The surface in question lies on a barrier-to-autointegration factor-like protein from the nasuta subgroup, where two helical stretches meet a short loop and the end of the chain. The binder is a nanobody, numbered sequentially rather than by an antibody convention.

The target sequence, possibly one domain of the protein: MNRDYPSTSQKQRDFMEPMGDKLVTRLPGIGETLGDRMTNAGYQKASQVLGQYLAVDQNRQEFGHFMKDTCNANTKQSSDCYNGLKEWTREFL

The starting nanobody: QVQLQESGGGLVQAGGSLRLSCAASGNISDLKFFGWYRQAPGKEREFVAAIILEELIFYADSVKGRFTISRDNAKNTVYLQMNSLKPEDTAVYYCASDIKTYWGQGTQVTVSS

A model of the two together, with the target as the first chain:
């Protein structure tokens, strides 16, 4: 199913650029609260979360478990983050 | 239009080292992702390491500190240096590019106890 780019949130649209040293809070679905939890768990940079997305072979359910276990993300937050990483990898990889 | 060729596999004793090579040829100028994956008998293929945009490097937790991925742009070759090898590292290792669009045929690594 194709992603509807006009419906992409502002944050997801802003994330569609090279990742560099961006903090984890730049990821769709990760605000200050989840970002603090992610940072405390050792995931300060967005690229580290991208690494986990790759480590679970882009599996949506396993990534959701990672998000829940690491920062107590709800289903929407996990899905937003997953979709942002999926679109980023499609665009830049 | 992209060919990946792995080499460097073999039999090694636990604690030993191997360096795998993945030589890329064809229309390779746009390749931004290079990854190593492995598949042990009876298991699903799993991620090992990746180098992305020549700047981002990732490792699976099981290999951190023991394996090092690197890229030699002059030779269009990606390497996986594997140190402190363990029997559980026994697998066929595959090189992949362009997020699993292009795959090599794999090279066998066997670590004996």
């Amino acid at each position: 199913m194709n992603r509807d780019y006009p419906s992409t949130s502002q944050k997801q649209r802003d994330f569609m650029e090279p990742m560099g040293d961006k903090l984890v809070t730049r990821l769709p679905g990760i605000g200050e609260t989840l970002g603090d939890r992610m940072t405390n768990a050792g995931y300060q940079k967005a690229s580290q979360v991208l690494g986990q997305y790759l480590a679970v072979d882009q599996n949506r359910q396993e990534f959701g478990h990672f998000m829940k276990d690491t920062c107590n993300a709800n289903t929407k937050q996990s899905s937003d983050c997953y979709n942002g990483l999926k679109e980023w990898t499609r665009e830049f990889l | 239009q992209v060919q990946l060729q792995e080499s460097g596999g073999g039999l090694v004793q636990a604690g030993g080292s191997l360096r795998l090579s993945c030589a890329a040829s064809g229309n390779i100028s746009d390749l931004k992702f290079f990854g190593w994956y492995r598949q042990a008998p009876g298991k699903e293929r799993e991620f090992v390491a990746a180098i992305i945009l020549e700047e981002l490097i990732f490792y699976a937790d099981s290999v951190k500190g023991r394996f090092t991925i690197s890229r030699d742009n002059a030779k269009n070759t990606v390497y996986l240096q594997m140190n402190s090898l363990k029997p559980e590292d026994t697998a066929v290792y595959y090189c992949a590019s362009d997020i699993k669009t292009y795959w090599g045929q794999g090279t066998q690594v066997t670590v004996s106890s």

On the target, the site comprises S47, L50, G51, Q52, L54, A55, W88, T89 and F92 in helices, and D57, Q58 and L93 in loops. All structures and outcomes here are computed: a prediction, not an experiment, settles each answer. Each step makes one or more swaps in the template, the best nanobody so far, and is judged against it.

Is I52V+F58W a good or a bad idea for binding? Both positions are in CDR2, and their contacts are unknown because the starting nanobody has no reliable pose. A bad idea: predicted binding drops. With a smaller side chain at 52 and a larger ring at 58, the pose remains uncertain, so no contact explains the loss.

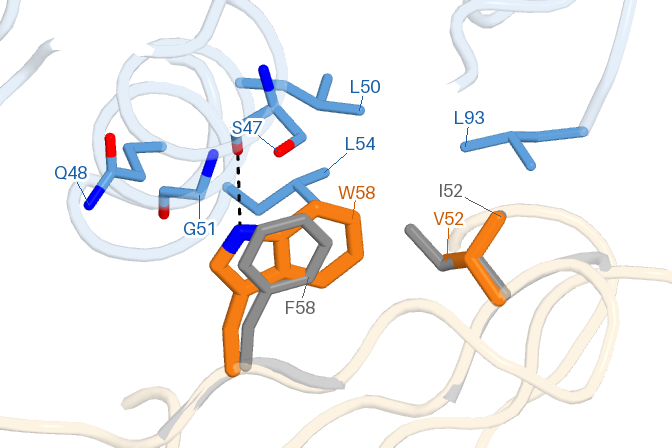
I52V+F58W near target S47, L50, G51, L54 and L93, with old side chains in gray, new ones in orange and target residues in blue. Dashes in these pictures mark polar contacts in a single prediction; the text follows the consensus of the predictions, so the two can differ.

Does F33Y+F58I bring about stronger binding than the template's? Neither F33, in CDR1, nor F58 has known partners yet. No, predicted binding roughly matches it. Adding a hydroxyl at 33 and replacing the ring at 58 with a branched hydrocarbon still gives no dependable pose, and the starting nanobody remains the template.

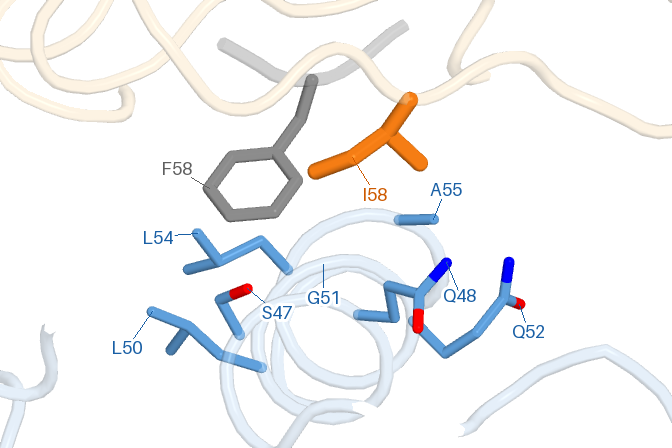
F58I beside target S47, L50, G51, L54 and A55.

Would you expect I52Y+F58S to improve or spoil binding? The old CDR2 residues again have no contacts that can be trusted. It tends to spoil it, by prediction. The swaps add bulk at 52 and remove it at 58, but the variant's placement is too doubtful to suggest which matters.

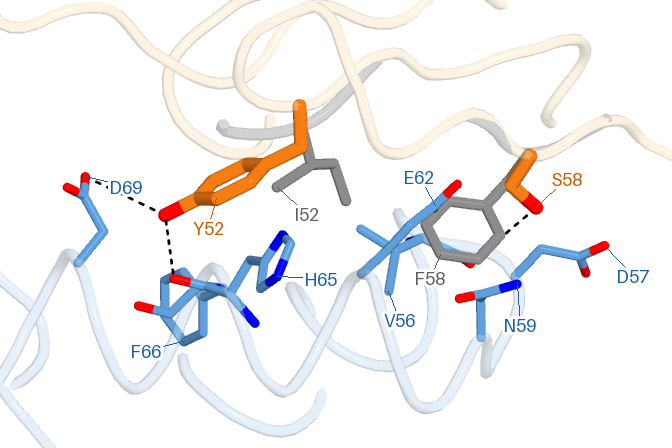
I52Y+F58S near target D57, E62, H65 and F66, with the old binder laid onto the new pose.

True or false: the F33Q variant binds less tightly than the template. What F33 touches in this template is unknown. True, it is predicted to bind less tightly. There is no credible pose to inspect, but this swap comes alone, which suggests that an aromatic ring serves position 33 better than a polar amide.

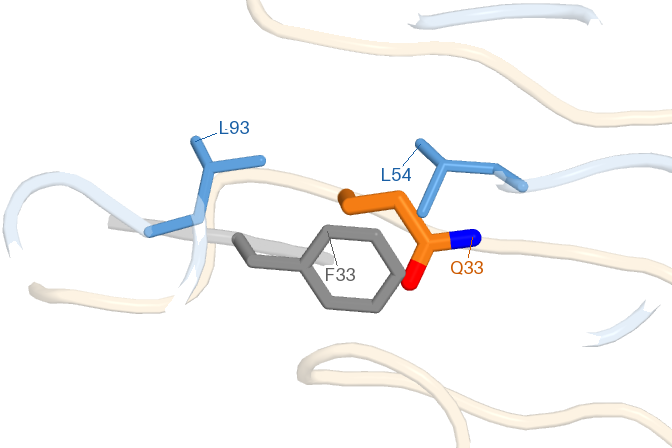
F33Q with target L54 and L93.

Does F33V+L53R+D98Q help or hurt? These positions lie in CDR1, CDR2 and CDR3 respectively, all without established contacts. It hurts predicted binding. The variant loses a ring, gains a positive charge and sheds a negative one, yet finds no convincing pose, and the blame cannot be divided.

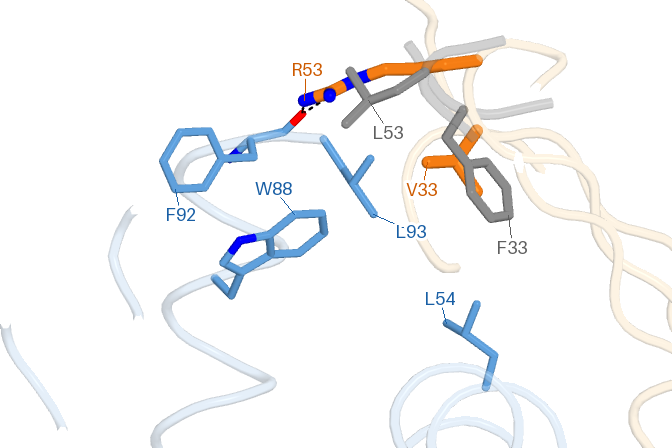
F33V and L53R near target L54, W88, F92 and L93.

Does I52V+F58T compromise recognition of the target? The template is still the starting nanobody, with I52 and F58 unplaced against the target. No, predicted recognition improves, and this becomes the template. A credible pose appears: binder V52 rests against target L93, while binder T58 nestles against target G51 and L54 and hydrogen-bonds to the G51 backbone. V52 was also present in the first step, so threonine clearly outdoes tryptophan at 58. Glycine leaves the target's helix backbone exposed, and a short side chain with a hydroxyl and a methyl probably suits that spot.

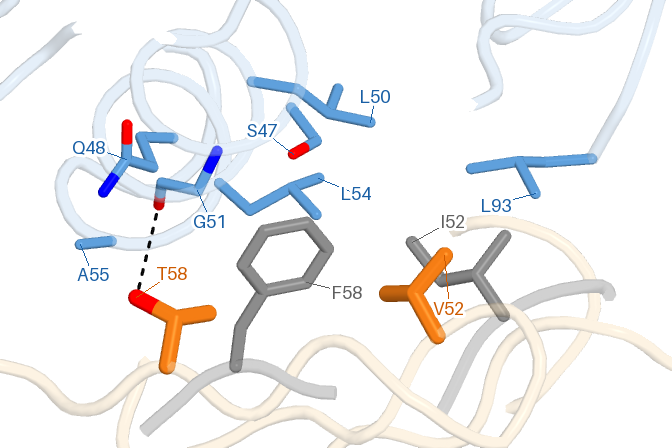
I52V+F58T with target L50, G51, L54, A55 and L93.

Is D98G a good or a bad idea? Binder D98, in CDR3, only grazes target L93. A good idea: predicted affinity rises, and G98 joins the template. Glycine also just grazes L93, so no new contact accounts for the gain. Removing the side chain may relieve crowding, spare a charge an awkward place beside leucine, or let the loop bend more easily.

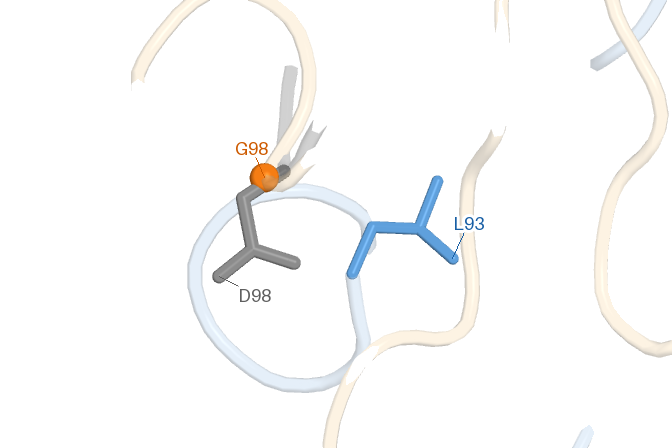
D98G next to target L93.

Does V52F+T58E give stronger binding than the template? Binder V52 leans on target L93, and binder T58 sits against target G51, hydrogen-bonded to its backbone. No, predicted binding weakens sharply, and the pose is no longer reliable. Phenylalanine may be too large at 52, and glutamate brings charge to a mostly nonpolar patch without a hydroxyl to donate a hydrogen bond. Either or both could be responsible.

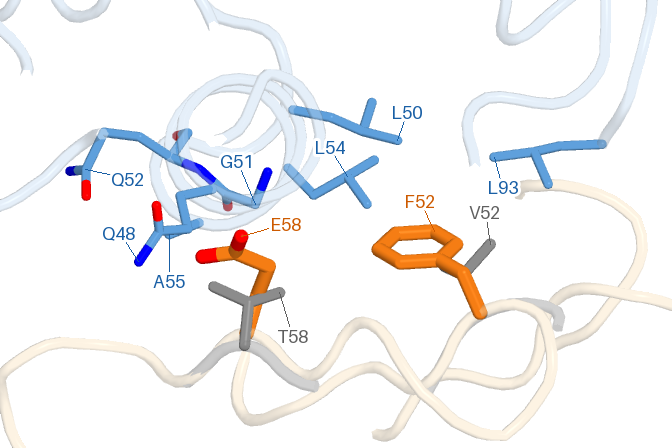
V52F+T58E near target G51, L54 and L93, with the variant laid onto the earlier design's pose.

Is F33H+G98D likely to improve or spoil binding? Binder F33 lies against target L54 and L93, and binder G98 brushes L93. It is predicted to spoil it badly, leaving no trustworthy pose. Aspartate at 98 undoes an earlier gain, and histidine is probably a poorer partner for leucines than phenylalanine is, though its share of the loss is not isolated.

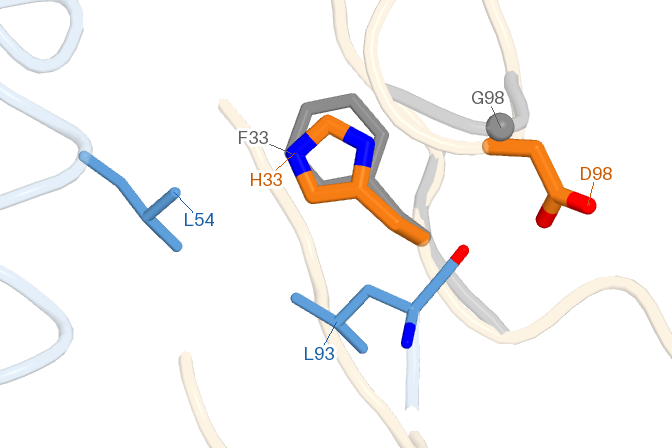
F33H+G98D with target L54 and L93, the variant laid onto the earlier design's pose.

True or false: L56Q binds less tightly than the template. Binder L56, in CDR2, covers target L50 and G51. True, the modelled binding is weaker. Q56 instead contacts target S47 and hydrogen-bonds to it, while binder T58 loses its bond to the G51 backbone. The new polar contact apparently fails to repay the loss of that bond and of the nonpolar packing.

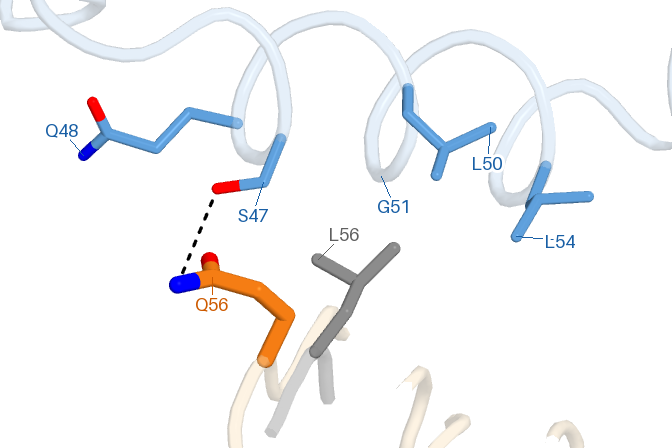
L56Q beside target S47, L50, G51 and L54.

Does L53Y+K100R help or hurt? Binder L53, in CDR2, has no consistent target contact, while binder K100, in CDR3, forms a salt bridge with target D57. It helps predicted binding, and both swaps enter the template. Y53 lightly touches target W88, F92 and L93, and R100 keeps the salt bridge. The tyrosine may be reaching toward an aromatic patch, or arginine's broad charged group may hold the aspartate better; this step cannot separate the two.

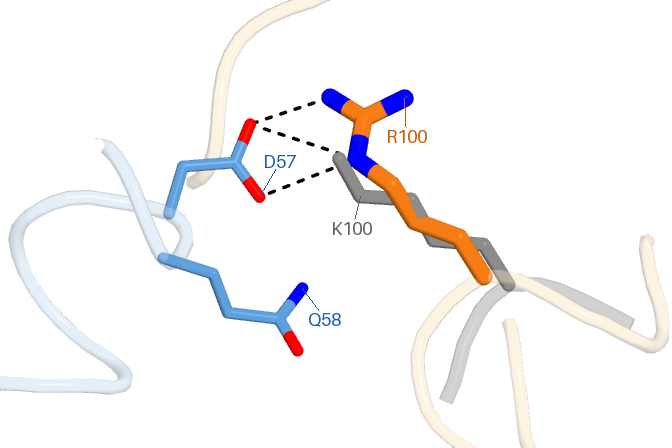
K100R with target D57 and Q58.

Does G98H compromise recognition? Binder G98 makes only glancing contact with target L93. Yes, predicted recognition suffers greatly. H98 does press against L93, so more contact is not necessarily better. Since glycine also beat aspartate, the likely explanation is that this position has little room for a side chain or needs glycine's backbone freedom.

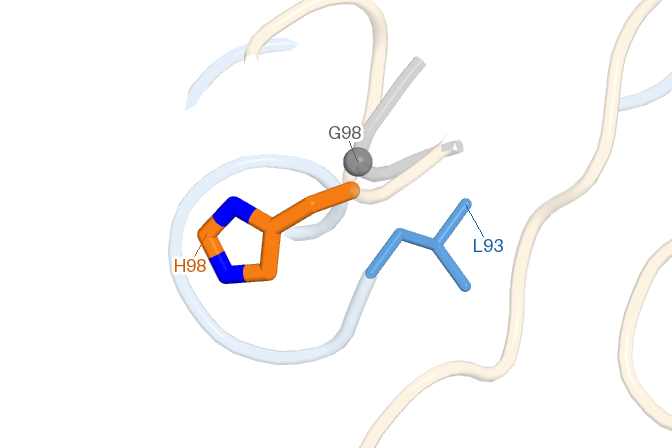
G98H next to target L93.

Is I99V a good or a bad idea? Binder I99, in CDR3, sits against target T89 and L93. A bad idea here: computed binding drops. V99 keeps L93 but no longer reaches T89, so being one carbon shorter plausibly leaves a small gap in this template's interface.

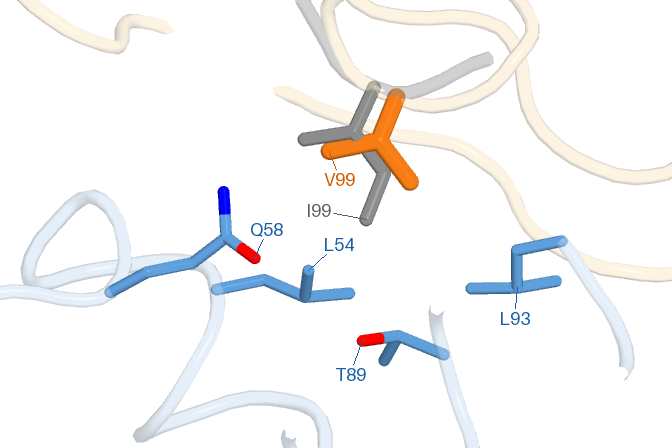
I99V among target L54, Q58, T89 and L93.

Does E54G+L56M+T101R bring about stronger binding? Binder L56 covers target L50 and G51, whereas binder E54 in CDR2 and T101 in CDR3 make no steady target contact. Yes, stronger binding is predicted, and all three swaps pass into the template. M56 covers the same residues, and G54 and R101 still have no regular partner, so the contacts do not explain the gain. Flexible methionine might fit more closely, or the other swaps might act through loop shape or overall charge.

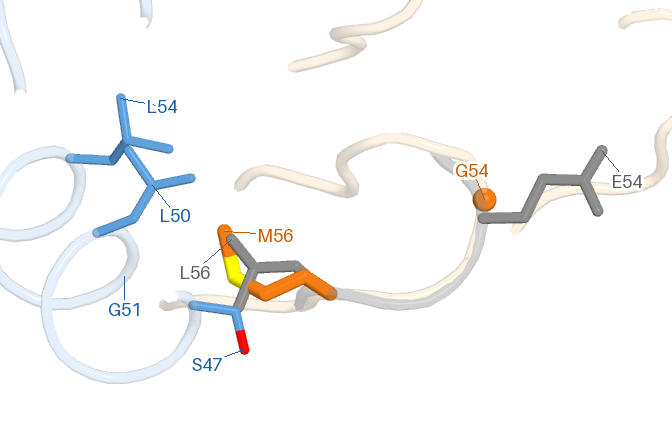
E54G and L56M near target S47, L50, G51 and L54.

Should K32N+G98H improve or spoil binding? Binder K32, in CDR1, skims target F92 and L93, and binder G98 skims L93. It spoils predicted binding by a wide margin. N32 hydrogen-bonds to the backbone of target F92 and H98 to that of target L93, yet these bonds do not rescue the variant. Histidine is the likelier culprit, given its earlier showing alone.

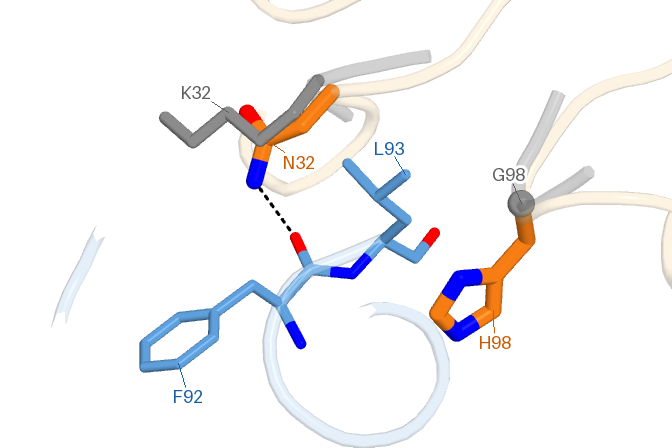
K32N+G98H with target F92 and L93.

True or false: K32N alone binds less tightly than the template. Binder K32 has only faint contact with target F92 and L93. False, predicted binding is roughly equal, and the template keeps K32. N32 again bonds to the F92 backbone, perhaps gaining no more than it gives up in bonds to water. This points to H98 as the cause of the previous step's loss.

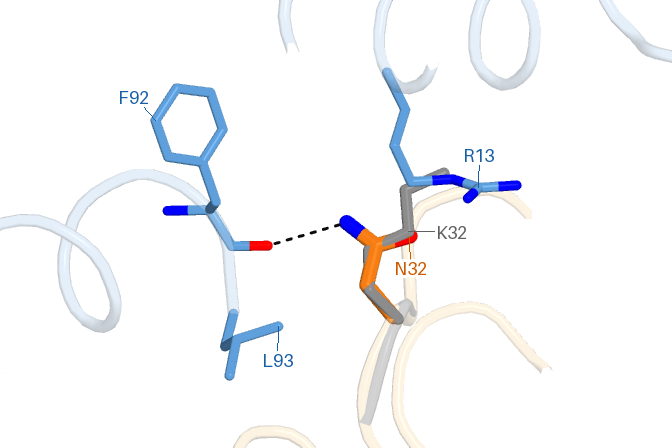
K32N near target R13, F92 and L93, with the old binder laid onto the new pose.

Does T58Y+I99L+R100K help or hurt? Binder T58 contacts target G51 and L54 and bonds to the G51 backbone, binder I99 now touches target Q58, T89 and L93, and binder R100 pairs with target D57. It hurts predicted binding severely. Y58 spreads over target S47, L50, G51 and L54 and bonds to the S47 backbone, while binder M56 loses its hold on L50 and G51. L99 retains only target Q58. K100 keeps the salt bridge, and binder Y53 gains a bond to the target's F92 backbone. The large ring probably displaces M56 and leucine may fit poorly at 99, but no swap is isolated.

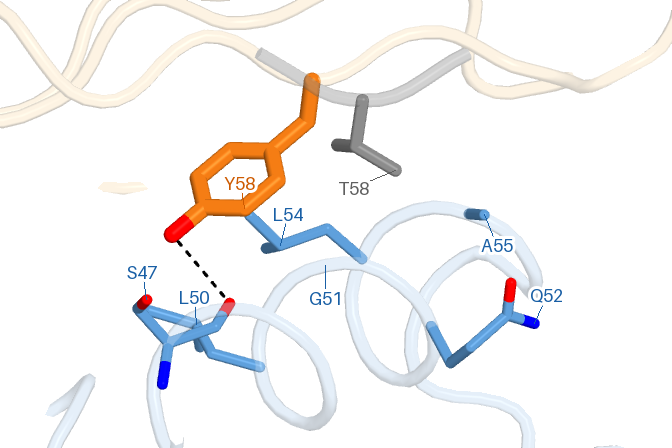
T58Y among target S47, L50, G51, L54 and A55.

Does K32N+I99V compromise recognition? Binder K32 grazes target F92 and L93, and binder I99 lies against target Q58, T89 and L93. No, predicted recognition is about unchanged, and the template stays. N32 bonds to the F92 backbone, while V99 keeps only L93. Valine was costly earlier, so either N32 offsets it or this later template tolerates the shorter side chain.

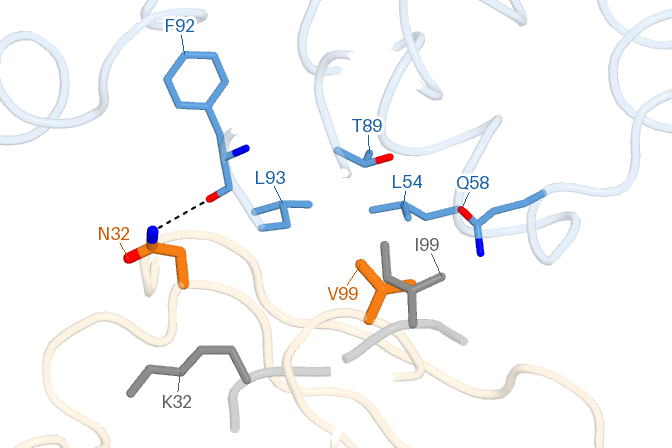
K32N+I99V with target Q58, T89, F92 and L93.

Is G98H alone a good or a bad idea in the present template? Binder G98 still just brushes target L93. A bad idea: predicted binding falls steeply. H98 itself hardly touches L93, but the interface shifts. Binder E55 picks up target M19 and W88 and a hydrogen bond to the target's G20 backbone, while binder Y53 loses its packing on target W88 and binder T58 loses target L54. The histidine seems to be accommodated at the expense of the wider fit.

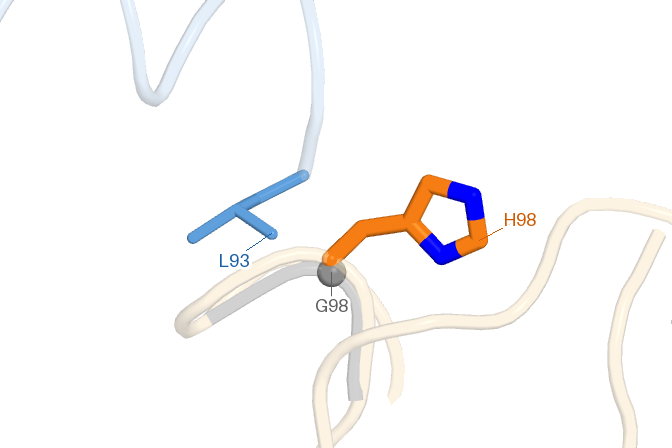
G98H beside target L93.

The best design overall is the template produced by E54G+L56M+T101R, which also carries I52V, L53Y, F58T, D98G and K100R. It has a confidently modelled interface and is predicted to bind far better than the start.

Its sequence: QVQLQESGGGLVQAGGSLRLSCAASGNISDLKFFGWYRQAPGKEREFVAAIVYGEMITYADSVKGRFTISRDNAKNTVYLQMNSLKPEDTAVYYCASGIRRYWGQGTQVTVSS

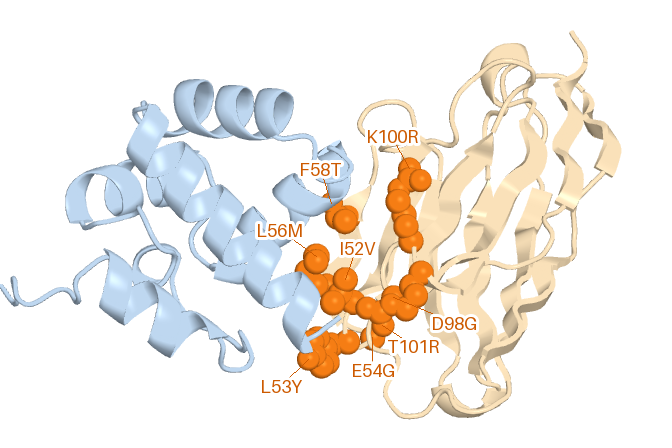
The whole final complex, with the target in pale blue, the binder in pale orange and side chains that differ from the start as orange spheres.

The predictions favor a binder that covers this target's leucines with well-fitted nonpolar side chains. Binder F33 meets target L54 and L93, with V52 and I99 also gathered around L93 and I99 extending to target Q58 and T89. The nanobody's framework F47, never varied, lies on target L54, A55 and D57. Around target G51, the favored arrangement is a small threonine at binder 58, bonded to the exposed backbone, beside methionine or leucine at 56 covering target L50. The favored design also sets an aromatic Y53 against target W88 and a positive R100 against target D57, although those two swaps arrived together.

The clearest predicted preference is for glycine at binder 98, where aspartate and especially histidine fare poorly. The predictions also argue against glutamine at 33 or 56 and, less firmly because other swaps came along, against large rings at 52 or 58 and an acid at 58. Extra hydrogen bonds at the rim bring no predicted gain in these steps and do not appear worth disturbing the central packing.